# Mutating a nanobody against HNS binding protein

The target is HNS binding protein, possibly just one domain of it. The site is a largely helical surface where hydrophobic side chains lie among many acidic ones.

Target sequence: MAMTKRAIVSFNLKAVLPTDQEEFIIKGLRELAKDVHSGEINPDGKQRHMLTLWLTEGMDAVIEFVLRDSFRSTIKEAVQEYSDAEFFSVSPATVRFKQ

Starting nanobody: DVQLVESGGGLVQPGGSLRLSCAASGRYFSYLSMGWFRQAPGKEREFVVAINALGATKDAVSLEGRFTISRDNAKNTVYLQINSLRPEDTAVYYCASASLFDFSVSSNPEDYAYWGQGTLVTVSS

Modelled complex:
Amino acid sequence: MAMTKRAIVSFNLKAVLPTDQEEFIIKGLRELAKDVHSGEINPDGKQRHMLTLWLTEGMDAVIEFVLRDSFRSTIKEAVQEYSDAEFFSVSPATVRFKQ
Amino acid sequence: DVQLVESGGGLVQPGGSLRLSCAASGRYFSYLSMGWFRQAPGKEREFVVAINALGATKDAVSLEGRFTISRDNAKNTVYLQINSLRPEDTAVYYCASASLFDFSVSSNPEDYAYWGQGTLVTVSS
């Protein structure tokens, strides 16, 4: 029978989002909102969640969601690349933003 | 839906270089995460490189940095630069796009919603 070990790994990150990237995301989300309202686009779950976040919590929440998505993907890929996938599996990373 | 068309494939000699292009449809190109995959005869589709809408990139470590992705949002085009070509690089190369506003950088083909038809690169001895 194989041995299984479980661990929690935590670390701090600092991300700096340049103003032009923030405005880029705002512009795209505004365009998406218009296309969803007009019926030109039927949004998927992620797009719908981002629009809801924008309306209920504001753009800071949207930016955090985008960064969390990117961090979770990057961490998952790094763990899989670091080791044989048969030896490691990882749950989606928990990302908490500090005020 | 996003339509993707690859070009630039062909016959090249070992040690050479080649640049593939992928033209994308739609005014949302700047918000698409893009990737390149390849499939050699008799093998599974393999991740090559990816770039997200914010410019972050990831490449397959096994390819030793010989493959570089870039994008030109003004032309709705993503590029794959292939250097130091080897016979084992012979494959059909596919351009792929994640769903709109998916900012992940993924090596998993199941995370990509749209695919081109591919362009053949042959590295002859």
């Amino acid at each position: 029978m194989a041995m299984t070990k479980r661990a929690i790994v935590s670390f701090n990150l600092k991300a700096v989002l340049p103003t032009d990237q923030e405005e880029f995301i705002i512009k795209g989300l505004r365009e998406l909102a218009k296309d969803v309202h007009s019926g030109e686009i039927n949004p998927d779950g992620k797009q719908r969640h981002m629009l809801t976040l924008w309306l209920t919590e504001g753009m800071d929440a949207v930016i955090e969601f985008v960064l969390r998505d990117s961090f979770r993907s990057t961490i998952k890929e790094a763990v899989q690349e670091y080791s044989d996938a048969e030896f490691f599996s990882v749950s989606p990373a928990t990302v908490r933003f500090k005020q | 839906d996003v339509q993707l068309v690859e070009s630039g494939g062909g016959l090249v000699q070992p040690g050479g270089s080649l640049r593939l292009s992928c033209a994308a449809s739609g005014r949302y190109f700047s918000y698409l995460s893009m990737g390149w995959f390849r499939q050699a005869p008799g093998k599974e589709r393999e991740f090559v490189v990816a770039i997200n809408a914010l410019g972050a990139t990831k490449d397959a470590v096994s390819l030793e940095g010989r493959f570089t992705i870039s994008r030109d949002n003004a032309k709705n085009t993503v590029y794959l630069q292939i250097n130091s070509l080897r016979p084992e690089d012979t494959a059909v190369y596919y351009c792929a796009s994640a769903s709109l506003f998916d900012f992940s950088v993924s090596s998993n083909p199941e995370d990509y919603a749209y695919w081109g038809q591919g362009t053949l690169v042959t590295v002859s001895s």

All structures and outcomes here come from a structure prediction model, so real binding may differ. Numbering is sequential along each chain, rather than by an antibody scheme. Every mutation is in the binder, and each variant is built on and compared with the incumbent, the best design so far.

## Y28M, L54W and S104D

Do Y28M, L54W and S104D improve or worsen predicted binding? They worsen it, and no reliable pose emerges. In the incumbent, CDR1's Tyr28 packs against target Glu31, Asp35 and Ile41, and hydrogen-bonds to Asp35 and the backbone of Glu31 and Leu32. CDR2's Leu54 rests on target Phe24, while CDR3's Ser104 grazes target Asp69 and Ser73. A lost hydroxyl, added bulk or charge repulsion could each be responsible.

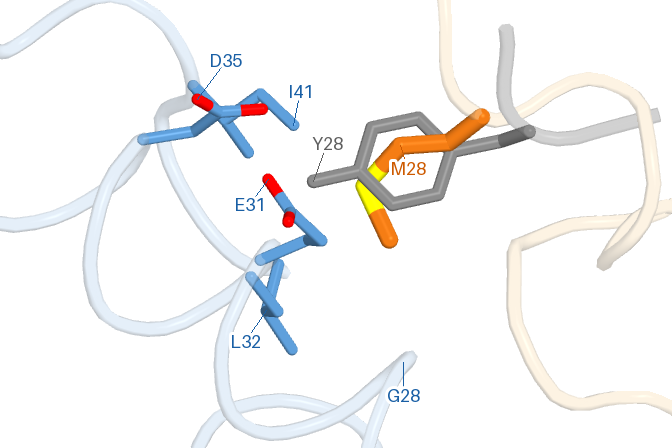
Y28M beside target Glu31, Leu32, Asp35 and Ile41, with the old side chain gray, the new one orange and target residues blue. Each close-up shows one of several predicted models, with close polar atoms joined by dashes; only those that persist from model to model count as bonds in the text.

## V105H and S107Y

Where does the V105H, S107Y variant stand in predicted binding? About level with the incumbent, which stays. In CDR3, His105 loses valine's backbone hydrogen bond to target Ser73. Tyr107 keeps the backbone bond to target Glu77 and trades serine's side-chain bond for packing there and contact with Gln80. Gains and losses may cancel.

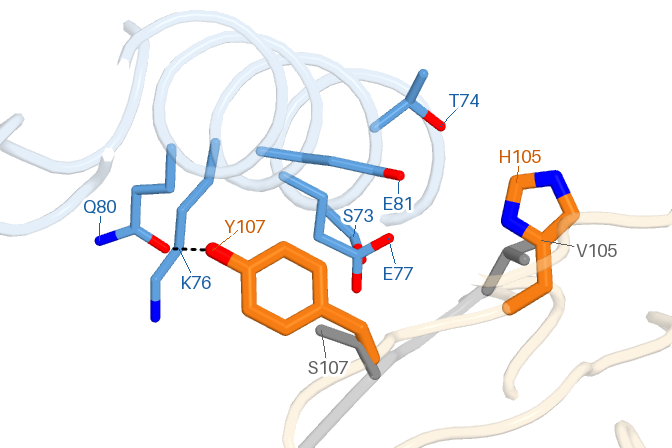
S107Y and V105H near target Ser73, Thr74, Glu77 and Gln80.

## Y31S and S107V

Would Y31S with S107V loosen the modelled grip? Yes, sharply, leaving no dependable pose. CDR1's Tyr31 packs on target Phe24 and Gly28 and hydrogen-bonds to their backbone, a reach serine lacks. Valine also removes the hydroxyl with which Ser107 bonds to target Glu77, so the blame cannot be assigned.

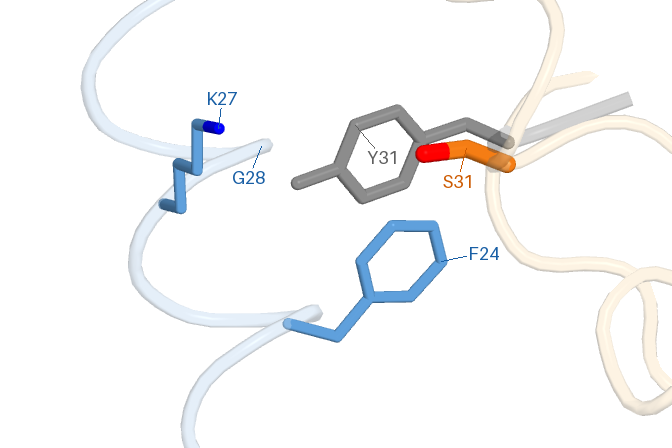
Y31S beside target Phe24, Lys27 and Gly28.

## Y28D and S104F

Would Y28D and S104F make a better binder? Probably not; the prediction is worse and the pose uncertain. Aspartate replaces Tyr28's ring with a negative charge near target Glu31 and Asp35, plausibly causing repulsion. Phenylalanine adds bulk where Ser104 makes only glancing contact.

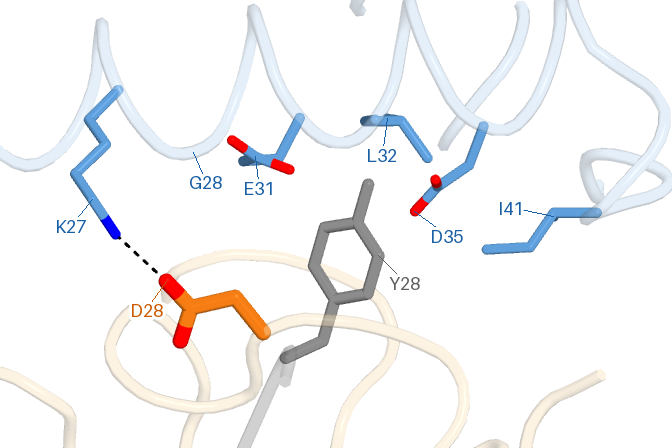
Y28D among target Glu31, Leu32, Asp35 and Ile41.

## Y31T and V105H

What affinity change is expected from Y31T and V105H? None to speak of, so the incumbent remains. Thr31 only brushes target Gly28, giving up tyrosine's packing and hydrogen bonds. His105 this time keeps the backbone bond to target Ser73 and adds packing and a hydrogen bond at Thr74. That may compensate, but either way Tyr31 appears replaceable here.

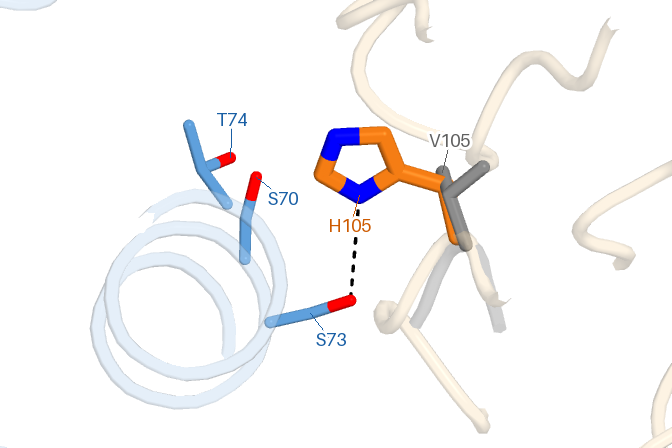
V105H beside target Ser70, Ser73 and Thr74.

## Y28P and S106A

Should we expect Y28P and S106A to boost binding? No, expect a steep decline, with no trustworthy pose. Proline cannot reproduce Tyr28's hydrogen bonds and may distort CDR1. It seems the likelier cause, since CDR3's Ser106 only skims target Ser73 and Glu77.

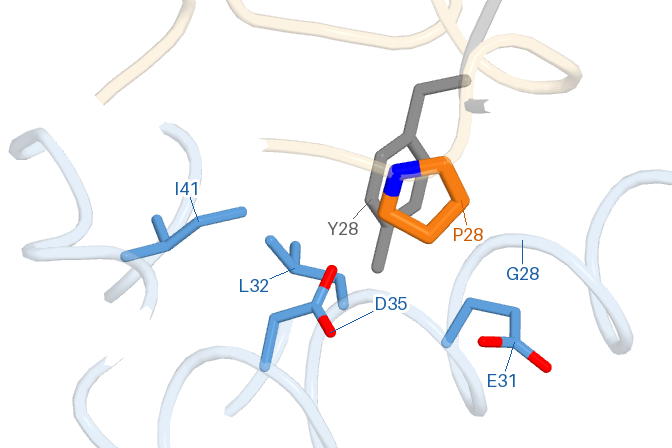
Y28P near target Glu31, Leu32, Asp35 and Ile41.

## Y28M and S107I

Do Y28M and S107I help or harm predicted binding? Neither; they look neutral and are not kept. Met28 loses tyrosine's hydrogen bonds but packs on target Gly28, Glu31 and Leu32. Ile107 packs on target Glu77 and retains the backbone bond. Methionine's tolerance here suggests that L54W or S104D contributed to the first variant's decline.

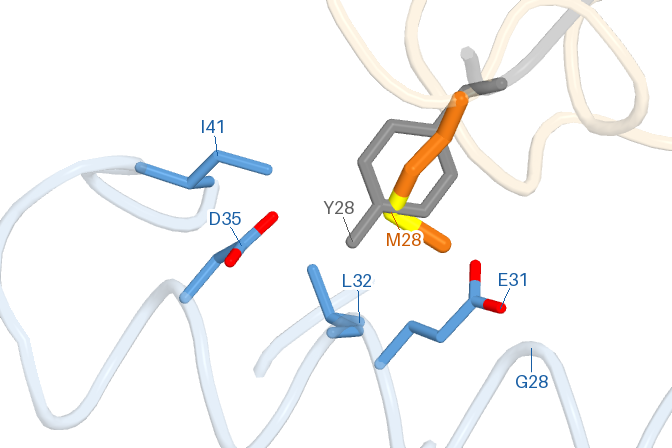
Y28M against target Gly28, Glu31 and Leu32.

## S30E and L100P

How does the S30E, L100P variant compare in predicted binding? It comes out ahead and becomes the incumbent. CDR1's Glu30 packs on target Phe24, as serine did, and lies near target Lys27. CDR3's Pro100 keeps leucine's backbone bond to target Gln47 and may stiffen the loop. Binder Arg27 gains a salt bridge to target Glu40, and binder Phe101 gains packing on Gln47. Neither mutation can be credited alone.

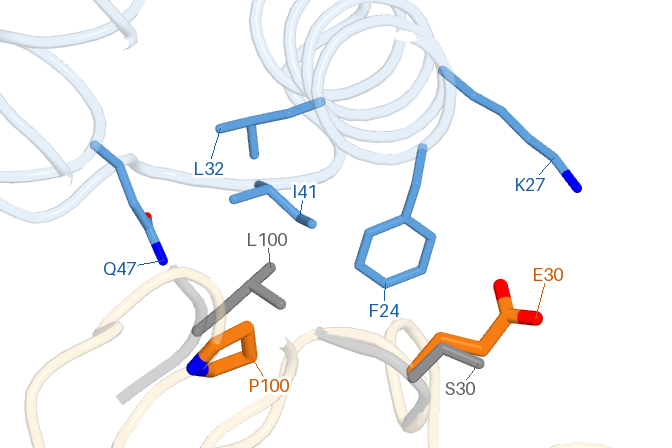
L100P and S30E with target Phe24, Lys27 and Gln47.

## F101L and F103Y

Would F101L with F103Y lose grip on the target? No, the modelled grip tightens, and both mutations carry forward. In CDR3, Leu101 keeps phenylalanine's packing on target Gly28 and Leu32 but releases Gln47 and Met50. Tyr103 extends from target Val66 to Phe24 and Ile25, so the pair may fit this hydrophobic patch better. Binder Lys58 also gains a salt bridge to target Glu77, and binder Ser99 a hydrogen bond to target Asp44.

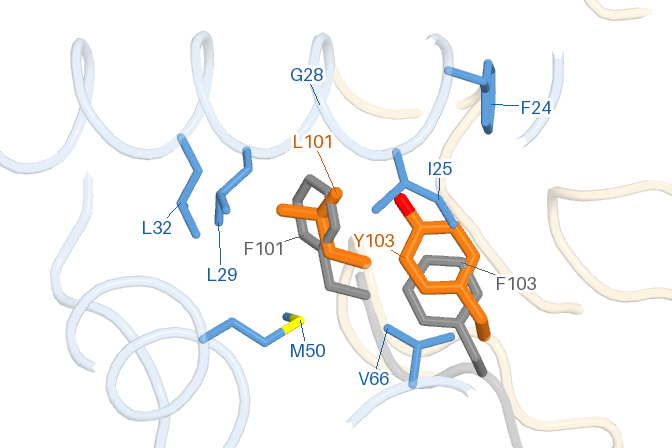
F101L and F103Y among target Phe24, Ile25, Gly28, Leu32, Met50 and Val66.

## L54I and Y103H

Are L54I and Y103H likely to improve the binder? Probably not; it looks far worse and has no convincing pose. Leu54 packs on target Gln21 and Phe24, where isoleucine's different branching may fit poorly. Histidine is smaller and more polar than Tyr103 and may cover the hydrophobic patch less well.

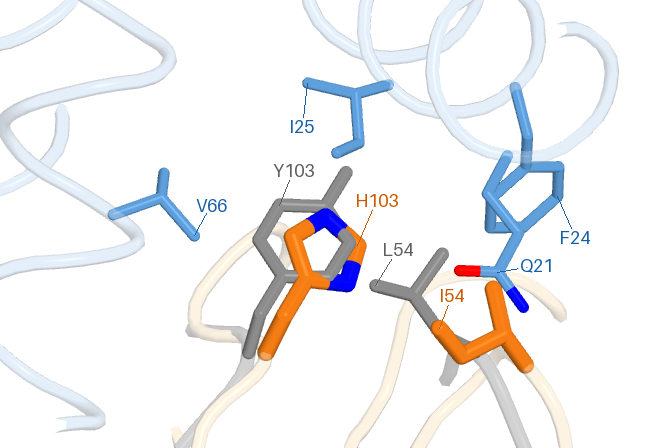
Y103H and L54I near target Gln21, Phe24, Ile25 and Val66.

## A53P, Y103F and A113D

What is the expected affinity change with A53P, Y103F and A113D? A decrease. CDR2's Pro53 packs on target Phe24 as alanine did, while Phe103 keeps target Ile25 and Val66 but loses Phe24. Salt bridges from binder Glu30 to target Lys27 and binder Lys58 to target Glu77 disappear. CDR3's position 113 makes no consistent contact either way, though its new charge may disfavor an acidic target.

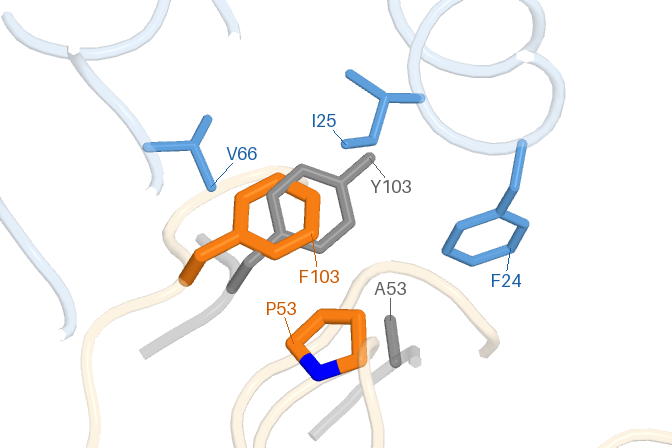
Y103F and A53P beside target Phe24, Ile25 and Val66.

## R27N and Y28V

Is a boost in binding likely from R27N and Y28V? No, a decline is predicted. Arg27's salt bridges to target Asp35 and Glu40 vanish, along with Tyr28's packing and hydrogen bonds. Neither replacement touches the target consistently, suggesting that this part of CDR1 needs longer side chains.

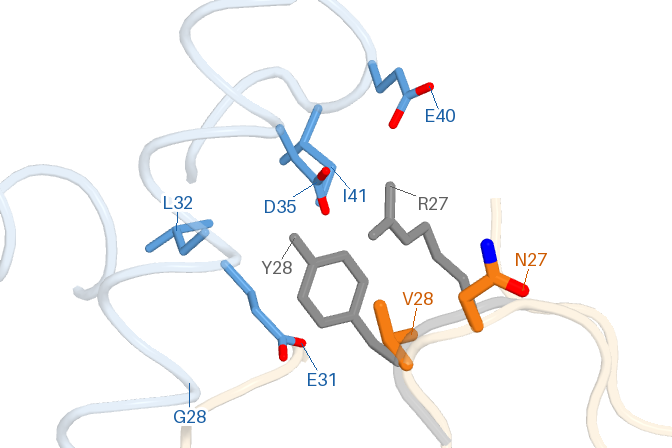
Y28V and R27N near target Glu31, Leu32, Asp35, Glu40 and Ile41.

## Y31E and Y103I

Do Y31E and Y103I strengthen or weaken predicted binding? They weaken it greatly, and the pose becomes unreliable. Both tyrosines pack on target Phe24. Glutamate may be costly to bury against that residue and target Gly28, while isoleucine may not span Tyr103's patch.

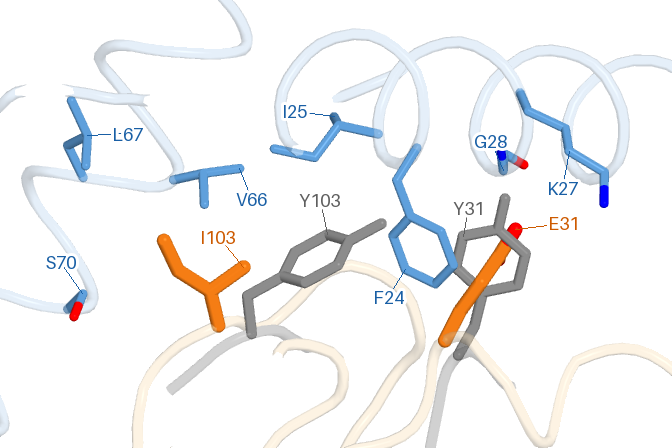
Y31E and Y103I around target Phe24, Ile25, Gly28 and Val66.

## S99M and Y103R

Where does the S99M, Y103R variant fall in predicted binding? Far behind the incumbent, without a credible pose. Methionine removes the CDR3 hydroxyl that bonds to target Asp44. Arginine puts a charge where Tyr103 meets hydrophobic side chains, probably a poor match despite the acidic surroundings.

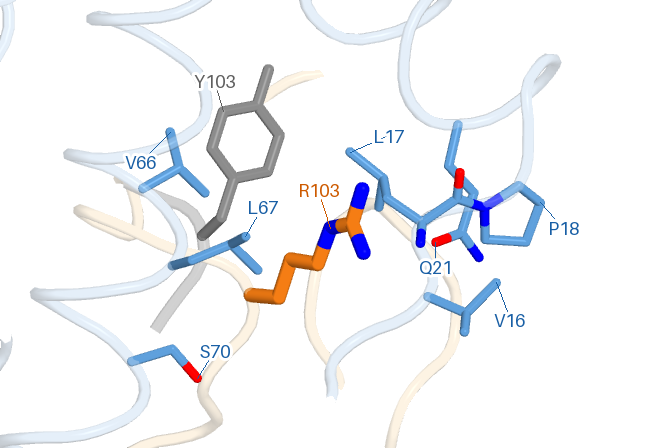
Y103R laid onto the incumbent's pose, near target Gln21, Val66, Leu67 and Ser70.

## L54K and L101W

Would L54K with L101W slacken the modelled grip? Yes, severely, with no reliable pose. Lysine brings a charge to Leu54's contact with target Phe24. Tryptophan may overfill the space by target Gly28 and Leu32 that accommodates leucine or phenylalanine.

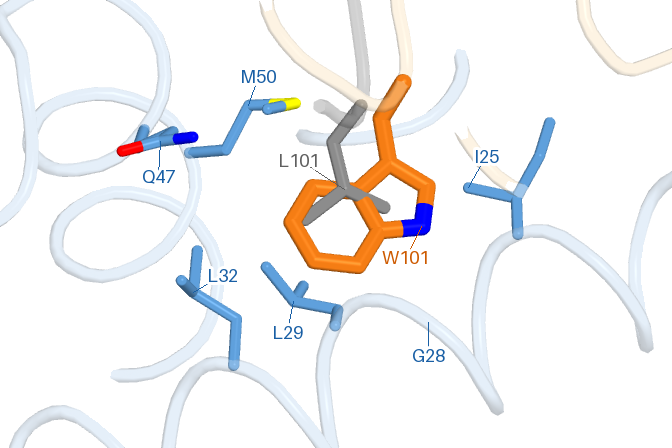
L101W laid onto the incumbent's pose, among target Ile25, Gly28, Leu32, Gln47 and Met50.

## Y28F and Y103H

Would Y28F and Y103H make the binder better? Probably not; the prediction is far worse and the pose doubtful. Phenylalanine keeps Tyr28's ring but lacks the hydroxyl for bonding to target Asp35. Because methionine was tolerated without that hydroxyl, suspicion falls more on His103, now present in another steep decline.

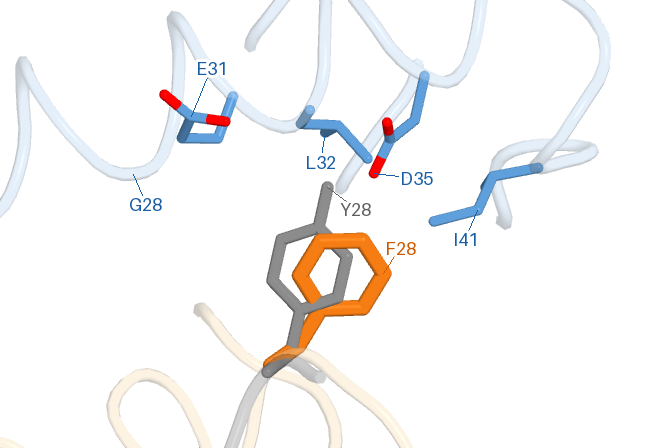
Y28F laid onto the incumbent's pose, beside target Glu31, Leu32, Asp35 and Ile41.

## N52A, A53P and K58S

How is affinity expected to change with N52A, A53P and K58S? It increases, making this CDR2 variant the incumbent. Position 52 makes no consistent contact before or after, and Pro53 retains alanine's packing on target Phe24. Ser58 replaces lysine's salt bridges to target Glu77 and Glu81 with hydrogen bonds. Binder Tyr103, Val105 and Ser107 gain contacts with target Ser70, Ser73 and Gln80 respectively, although salt bridges to target Glu40 and Lys27 are lost. Perhaps the binder seats more closely against this helix, but no single mutation is isolated.

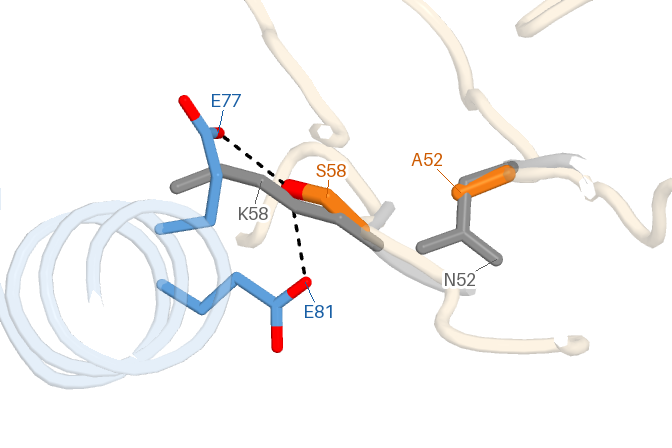
K58S and N52A with target Glu77 and Glu81, the previous binder laid onto the new pose.

## S58R and Y103I

Should we expect stronger binding from S58R and Y103I? No, expect a large drop. Arg58 forms a salt bridge to target Glu77 and bonds to Ser73 and Thr74, but loses serine's bond to Glu81. Ile103 packs on target Gln21, Phe24 and Ile25, abandoning Val66 and Ser70. The pose shifts, and binder Arg27 and Tyr28 lose contacts with target Glu31. New salt bridges apparently cannot offset the changed fit.

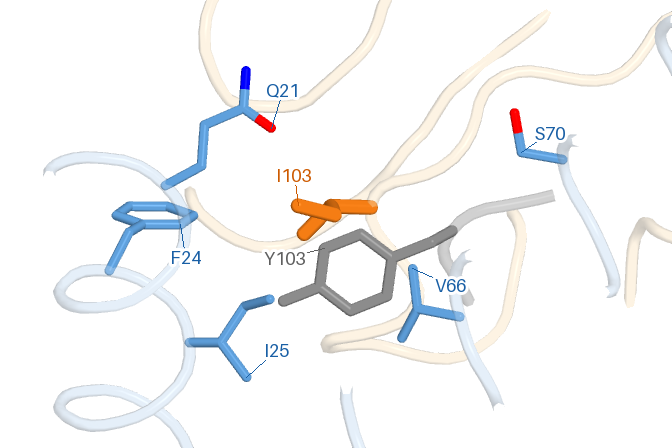
Y103I among target Gln21, Phe24, Ile25, Val66 and Ser70.

## R27K, S58R and Y103Q

Do R27K, S58R and Y103Q improve or worsen predicted binding? They worsen it greatly. Lys27 preserves arginine's salt bridges to target Glu31 and Asp35, and Arg58 again pairs with target Glu77 while losing Glu81. Gln103 retains only target Val66 from tyrosine's contacts, and binder Val105 releases target Ser73. Lost hydrophobic coverage is a plausible cause, though Arg58 may contribute.

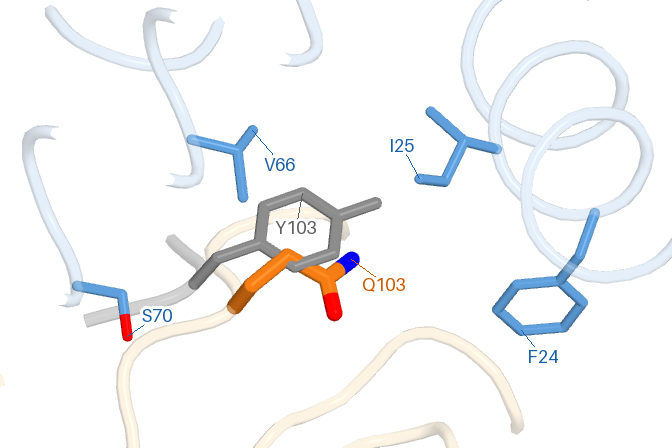
Y103Q beside target Phe24, Ile25, Val66 and Ser70.

## The overall best design

The best design combines S30E, N52A, A53P, K58S, L100P, F101L and F103Y. Its predicted binding is far better than the starting nanobody's, and its interface is modelled with confidence.

Final sequence: DVQLVESGGGLVQPGGSLRLSCAASGRYFEYLSMGWFRQAPGKEREFVVAIAPLGATSDAVSLEGRFTISRDNAKNTVYLQINSLRPEDTAVYYCASASPLDYSVSSNPEDYAYWGQGTLVTVSS

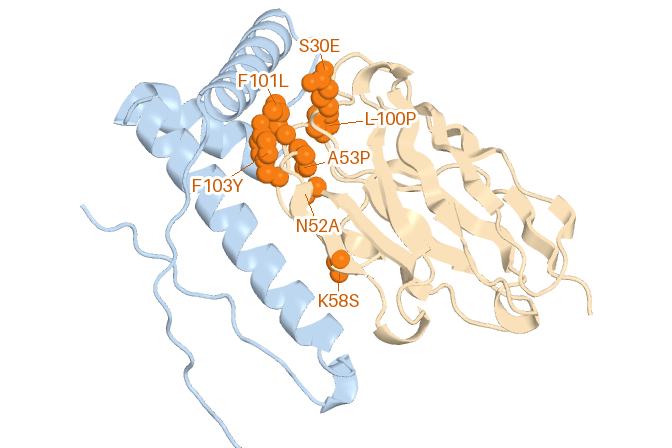
The whole final complex, with the target pale blue, the binder pale orange and side chains that differ from the start as orange spheres.

## What this target wants

The predictions favor covering the target's hydrophobic patch with well-sized side chains: tyrosine at binder position 103 across Phe24, Ile25 and Val66, leucine at 101 against Gly28 and Leu32, and leucine at 54 on Phe24. Every variant replacing Tyr103 or Leu54 fares worse, although each carries other mutations too.

In CDR1, they favor a long positive residue at 27 facing target Glu31 and Asp35, with tyrosines at 28 and 31. Methionine at 28 and threonine at 31 are each tolerated in one combination. Along the target helix from Ser70 to Glu81, they favor a small hydrogen-bonding serine at binder 58 and backbone bonds from 103, 105 and 107, with latitude in the side chains at 105 and 107. Glu30 and prolines at 53 and 100 belong to favored combinations.

The predictions argue against charged or smaller residues at 103, tryptophan at 54 or 101, short side chains at 28, and pursuing salt bridges at the expense of hydrophobic packing.